Designing an antibody Fv against a Frankiaceae NTF2 family protein

This site on a nuclear transport factor 2 family protein from Frankiaceae poses a mixed chemical problem. A glycine-rich turn offers backbone hydrogen bonds, acidic side chains sit beside it, and a tryptophan adjoins a largely nonpolar stretch of helix. A binder has to cover the greasy parts without stranding the polar ones.

Target: MAVFHSAATAAAGTGTDQLVHRLLAAVGGGNWDELSEILHPEFTITEPRSLPWGGVHIGIGSYITLMTAIVGMFDLDFRTEWLLRQGDRMILRATVTFTDRATGNNVAMPTVELFTISGGLLRASEVYFADTAALLALLPSAG

Starting Fv: VH: EVQLVESGGGLVQPGKSLKLSCEASGFTFSSFRFHWVRQAPGRGLESVAYINGDGDSTKYADAVKGRFTVSRDNAKNLLFLQMNILKSEDTAMYYCARKFQFADYWGQGTMVTVSS VL: DIQMTQSPSSLPASLGDRVTINCQASQDIYNLLNWYQQKPGKAPKLLIYYYYIRADGVPSRFSGSGSGRDSSFTISSLESEDIGSYYCQQSLSSLYTFGPGTKLEIK

Here is the predicted structure of the unmutated complex.
Amino acid sequence: MAVFHSAATAAAGTGTDQLVHRLLAAVGGGNWDELSEILHPEFTITEPRSLPWGGVHIGIGSYITLMTAIVGMFDLDFRTEWLLRQGDRMILRATVTFTDRATGNNVAMPTVELFTISGGLLRASEVYFADTAALLALLPSAG
Amino acid sequence: EVQLVESGGGLVQPGKSLKLSCEASGFTFSSFRFHWVRQAPGRGLESVAYINGDGDSTKYADAVKGRFTVSRDNAKNLLFLQMNILKSEDTAMYYCARKFQFADYWGQGTMVTVSS
Amino acid sequence: DIQMTQSPSSLPASLGDRVTINCQASQDIYNLLNWYQQKPGKAPKLLIYYYYIRADGVPSRFSGSGSGRDSSFTISSLESEDIGSYYCQQSLSSLYTFGPGTKLEIK
């Protein structure tokens, strides 16, 4: 099962350079109570509006609800390619494979996620999938 | 094939110690977190200990804090539960369970009986 | 600590019955609630995760639902192999907590 490949073998650390690696490890391992040390209490994630889960989700609880809803529809294979930082911003580049749990049909695509750091924590994320149309094409087969 | 095999259970007197082992195979052991879960005869499931992949983060149920220690040897694919100052209420079947997003694989258990 | 309650504690039912088991957490757990079956003499087996998603190989007669703090587990038509105990479990915290269990018996 590839849904929870750790995105990278990140060194454990307390510095802000490691926040995205720590987030991916916590989500991938299902260690949701660690998120308060990584995410601002009002952490805001923005997903593409054309998707059923699209729009703005505020707070750690809403983030957990969002992630579990997506995993409910798809088996995810998430592969980190690189991470860049400039100031209080980080850019994550990855390849994600969505596999519809009902049909086994899949699509893989590049994704970019832009993070903002504030107060030593991840404050915001904006998610960009390369091909939301291809992802939408999987959805009519929901189980 | 994922397998988890517990061992080290048995009959022990109150106040004594016992060390349980869980041997894992069929997957990359160091990538997973683990729980020890116990079940007293005729009773429900109770999580007693948690350990992360590196072994540097552990959690314990209140009933066993200070008496039980969970540890792991990633080179040997072994999970351990050191149980000290055993009490009759520690009598239970002890399972090791692999954590994914949930407890996806369980061993068959090893029985610990604490009796005079 | 997140406490889990579960009702009923014992449930006698007839073959073919629809049965429902309820679970409540002491706080919002954000869909992180799972259901396990334990047949006599066996280790527990995951049936449902994240309120409503069936684990692989689980028959469609098993279903779950929930929101916030509450979840229900349903067997649409009871079969003889469904005898055993059923546990809800929260996975928000690193140390899981289980509900006290429901013993399902054929009457």

HC and LC mark the binder's heavy and light chains, each numbered sequentially. All structures and outcomes here are computed predictions, untested by experiment. Each variant is built on, and compared with, the best design so far, called the reference.

1. LC L32V changes a CDR-L1 leucine lying against target W32, I64 and T68. The variant behaves as an improved binder in the prediction and becomes the reference. Valine keeps only the W32 contact, while LC L92 gains packing on target W32 and HC R33 a salt bridge to target E34. The smaller side chain may let neighboring loops settle closer.

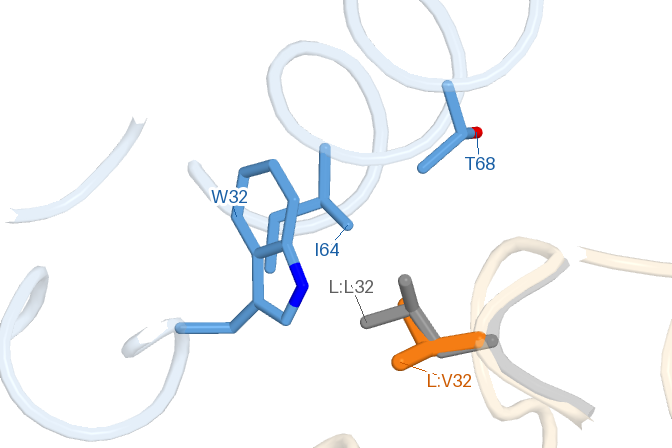
LC L32V beside target W32, I64 and T68, with the old side chain gray, the new one orange and target residues blue. The close-ups each come from a single predicted structure, whose polar contacts are dashed; the text follows the consensus of the predictions, so the two can differ.

2. LC N31D replaces the CDR-L1 amide that hydrogen-bonds to target T68. This mutation greatly weakens predicted binding and is dropped. Aspartate loses the bond and only grazes target T65 and T68, probably leaving a negative charge poorly solvated against the helix.

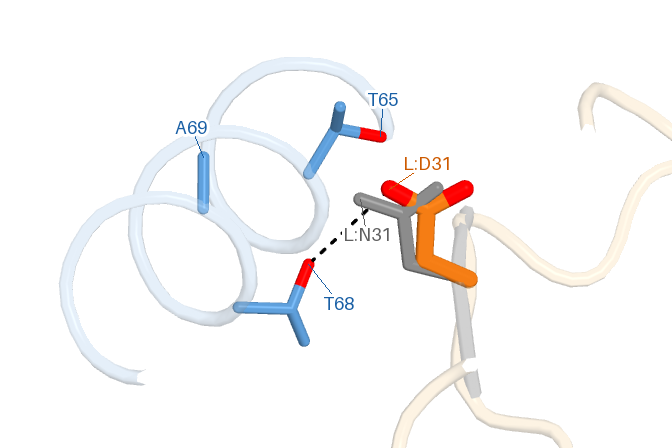
LC N31D near target T65, T68 and A69.

3. LC Y30F removes the hydroxyl from a CDR-L1 ring resting on target G61, I64 and T65. Predicted binding is steady, so the reference stays. Phenylalanine still covers G61 and I64, suggesting that the ring does most of the work.

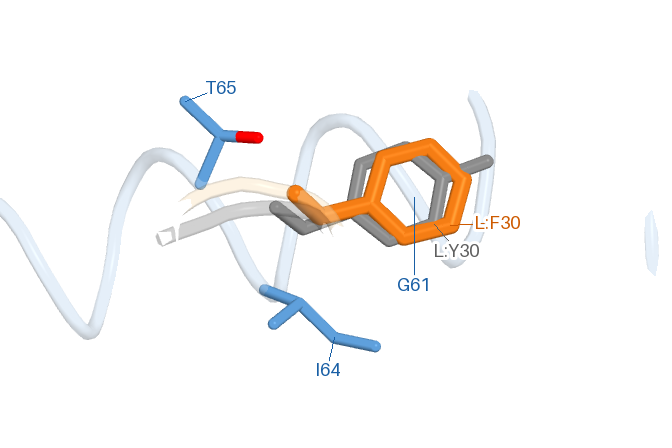
LC Y30F with target G61, I64 and T65.

4. HC S31W + LC Y50K + LC I53Y alters a CDR-H1 serine without stable contacts and two CDR-L2 residues. LC Y50 hydrogen-bonds to target W32 and packs against W32, T68 and V71, while LC I53 touches target V71 and G72. The predicted effect is strongly unfavorable, and the set is discarded. No reliable pose emerges. Trading a well-packed ring for a charge is a plausible cause, but the mutations cannot be separated.

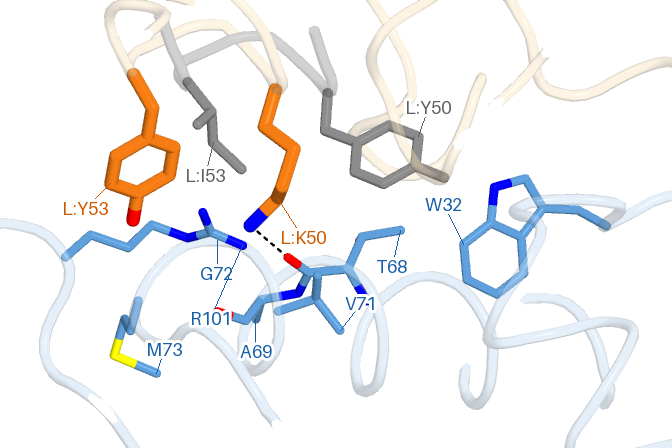
LC Y50K and LC I53Y with target residues including W32, T68, V71 and G72.

5. HC S31G + LC L92M changes the same serine and a CDR-L3 leucine that touches target W32 and pairs backbones with target D33. Predicted affinity falls, and neither is kept. Methionine preserves those contacts and adds target I64, but HC K99 loses its hydrogen bond to target N31. Extra flexibility from either mutation could be costly; the contacts do not settle it.

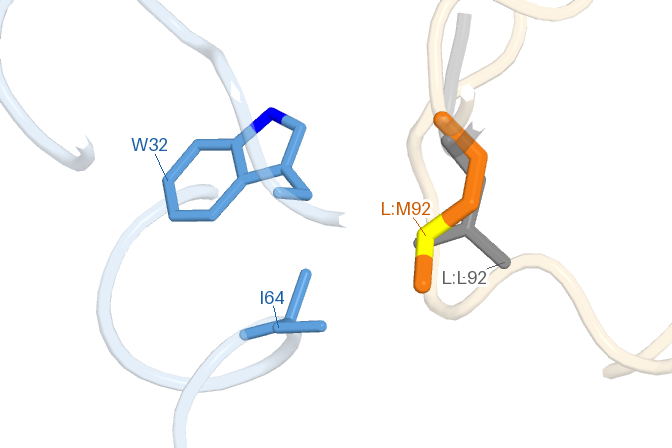
LC L92M beside target W32 and I64.

6. HC F100L + LC Y30N + LC Y50Q replaces three aromatics. HC F100, in CDR-H3, lies on target M1 and A2, and the LC tyrosines cover the target helix and W32. The variant is predicted to be a severely compromised binder and is rejected. Its placement is uncertain, so lost ring packing is only a likely explanation.

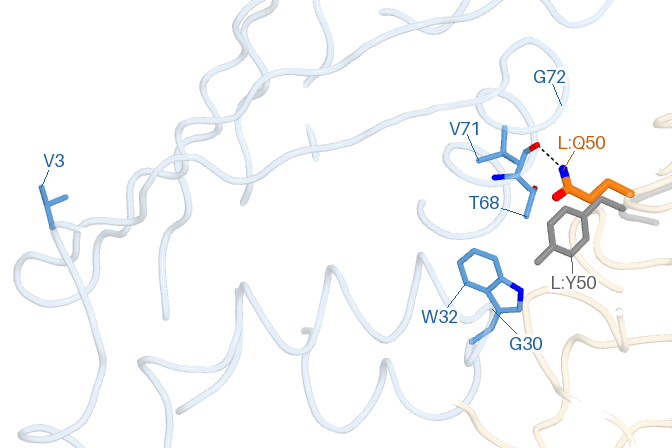
LC Y50Q with target residues including W32, T68 and V71.

7. HC F100N + LC N31G changes the ring on target M1 and A2 and the amide bonded to target T68. The pair strengthens modelled binding and becomes the reference. HC N100 has no lasting contact and LC G31 merely brushes T68, so direct contacts do not explain the gain, and neither mutation can claim it alone. Since the amide can evidently be spared here, the trouble with LC N31D was more likely its charge.

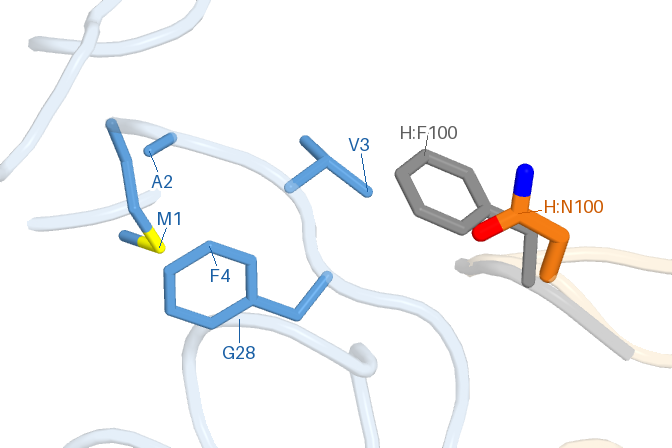
HC F100N near target M1, A2, V3, F4 and G28.

8. HC S57R puts a long cation at a CDR-H2 position with no regular target partner. Computed binding is about the same, and the reference is unchanged. Arginine forms a salt bridge with target E37, but the cost of desolvating and ordering it may cancel the attraction.

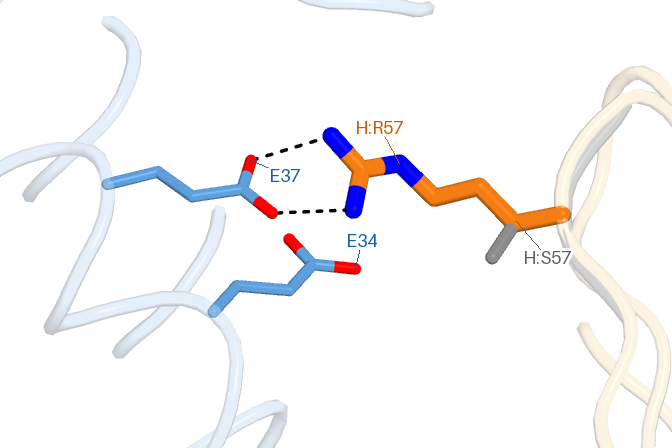
HC S57R with target E34 and E37.

9. HC S31T + LC Y30R + LC S94Y changes the free CDR-H1 serine and two contact residues. LC Y30 covers target G61, I64 and T65 and now makes a backbone hydrogen bond with T68. LC S94, in CDR-L3, bonds to target D33 through backbone and side chain. The predicted effect is strongly unfavorable, and nothing is retained. Without a trustworthy pose, one can only suspect lost helix packing or crowding at D33.

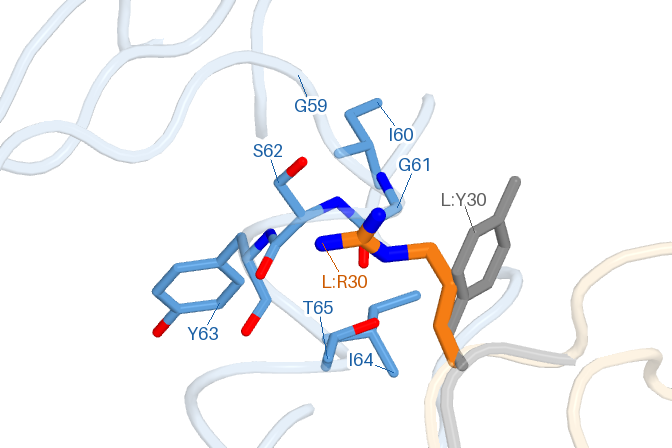
LC Y30R, laid onto the earlier design's pose, near target G61, I64 and T65.

10. HC R33N + LC Y30S + LC Y50H shrinks both helix-facing tyrosines and a CDR-H1 arginine that packs against and hydrogen-bonds to target N31 while pairing with target E34. Predicted affinity falls sharply, so the reference stands. HC N33 keeps the hydrogen bond but not the salt bridge. LC S30 touches only target I64, LC H50 only target T68, and LC L92 leaves target W32. Uncovering the tryptophan and helix probably contributes, though the blame cannot be divided.

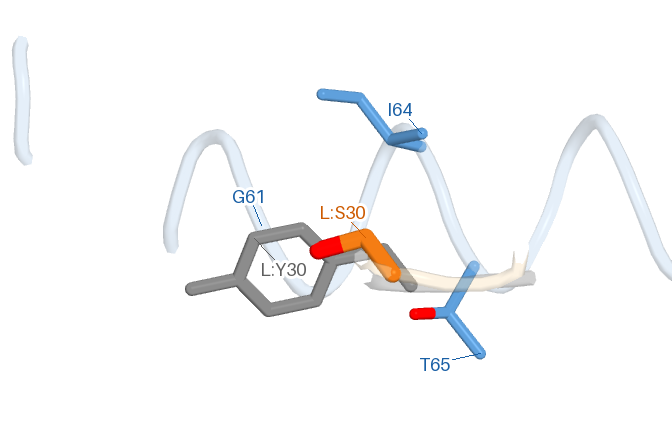
LC Y30S with target G61, I64 and T65.

11. HC S30D + LC S93Q replaces a CDR-H1 serine lacking stable contacts and a CDR-L3 serine that skims target D33. The variant behaves like the reference in the prediction and is not adopted. HC D30 finds no partner and LC Q93 still only skims D33, as expected of peripheral positions.

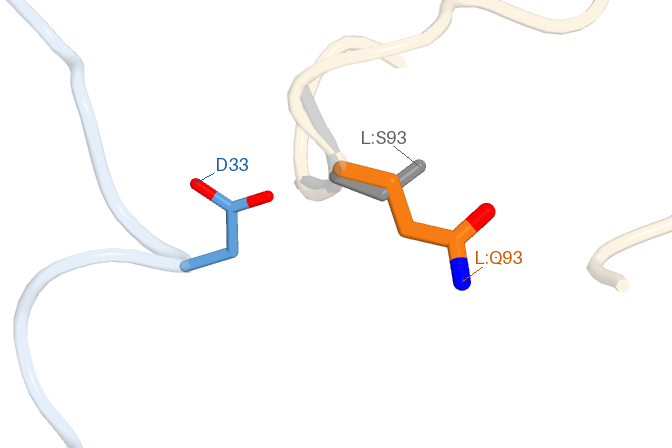
LC S93Q beside target D33.

12. HC K99Q neutralizes a CDR-H3 lysine that hydrogen-bonds to target N31 and the backbone of target G29 and G30. This leaves predicted binding as it is, and the reference stays. Glutamine keeps the G29 and N31 bonds, and framework residue LC Y49 gains contact with target M1. The turn seems to need a hydrogen-bond donor more than a charge.

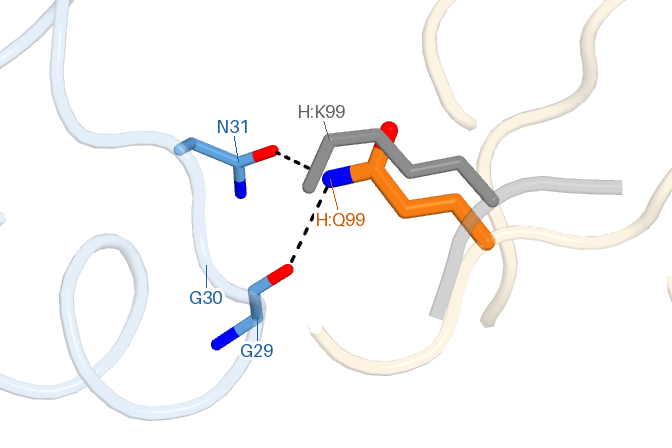
HC K99Q at target G29, G30 and N31.

13. HC D54E lengthens a CDR-H2 acid that has no persistent target contact. Predicted binding is steady, and the mutation is left out. Glutamate also engages nothing, which likely explains the indifference.

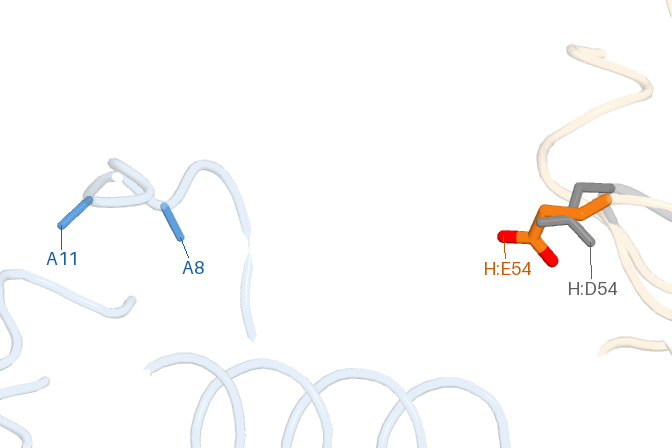
HC D54E with target A8 and A11.

14. HC S57R + HC K99Q + LC I53N revisits the unpartnered CDR-H2 serine and the lysine at the turn, and replaces an isoleucine now touching target V71, G72 and R101. The predicted effect is favorable, and all three enter the reference. HC R57 pairs with target E37, HC Q99 bonds to target G29 and N31, and LC N53 touches only target G72. Elsewhere, HC K59 gains a salt bridge to target D33, HC Q101 reaches target V71, and LC Y30 shifts its backbone bond from target T68 to T65, losing its packing there. Both HC mutations were neutral alone, so the gain presumably comes from LC I53N or from the combination.

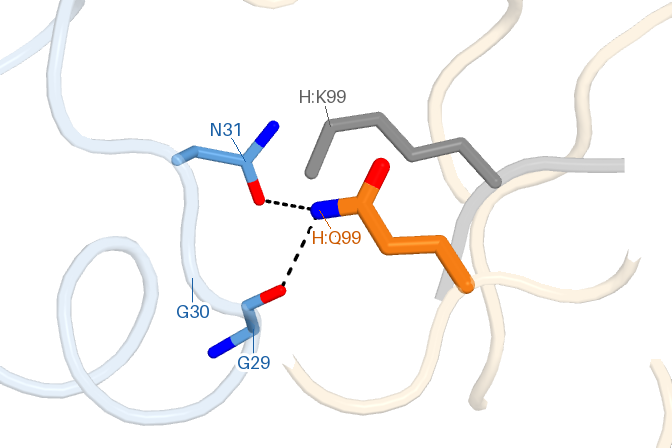
HC K99Q, within the triple variant, at target G29, G30 and N31.

15. HC T58N + LC S94T changes a CDR-H2 threonine without stable contacts and the serine bonded to target D33. Predicted affinity holds steady, and the reference is retained. LC T94 preserves the serine's bonds, consistent with a small hydroxyl side chain being enough, although HC K59 loses its salt bridge to that aspartate.

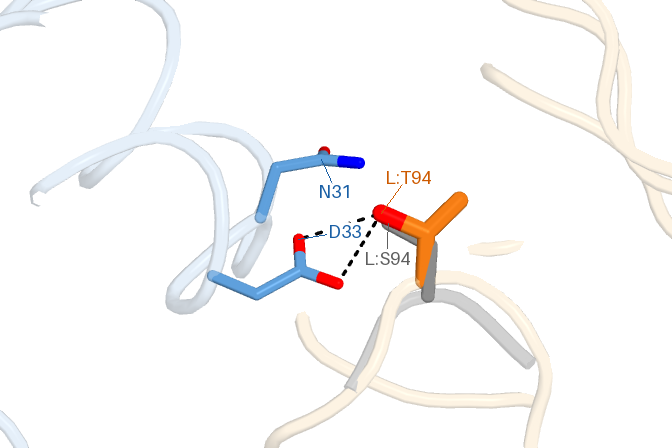
LC S94T near target N31 and D33.

The best design is variant 14, carrying HC S57R + K99Q + F100N and LC N31G + L32V + I53N. It is predicted to bind far better than the starting Fv, with a confidently modelled interface.

Final Fv: VH: EVQLVESGGGLVQPGKSLKLSCEASGFTFSSFRFHWVRQAPGRGLESVAYINGDGDRTKYADAVKGRFTVSRDNAKNLLFLQMNILKSEDTAMYYCARQNQFADYWGQGTMVTVSS VL: DIQMTQSPSSLPASLGDRVTINCQASQDIYGVLNWYQQKPGKAPKLLIYYYYNRADGVPSRFSGSGSGRDSSFTISSLESEDIGSYYCQQSLSSLYTFGPGTKLEIK

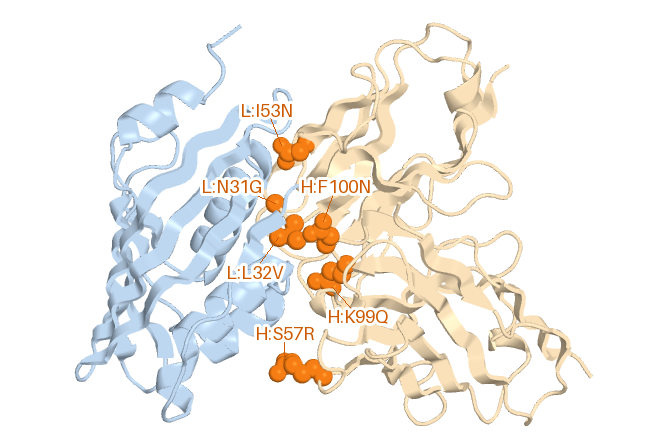
The final complex, with the target pale blue, the binder pale orange and side chains that differ from the start as orange spheres.

So what does this target want? Over target W32 and the adjoining helix, the predictions favor aromatic rings at LC 30 (tyrosine or phenylalanine) and LC 50, a compact valine at LC 32 and leucine at LC 92. The evidence for LC 50 and LC 92 comes only from combined mutations.

Around the target's turn and N31, they favor hydrogen-bonding side chains at HC 33, 50, 99 and 101, with glutamine serving as well as lysine at HC 99. Target D33 is met by serine or threonine at LC 94 and lysine at HC 59. Arginine at HC 57 reaches target E37, but that salt bridge alone brings no predicted gain.

The predictions disfavor an acid at LC 31, and every combination that puts a polar or charged residue in place of the LC 30 or LC 50 tyrosine fares far worse. Each predicted improvement includes a smaller side chain at LC 31, 32 or 53, which suggests keeping those rings and giving them room.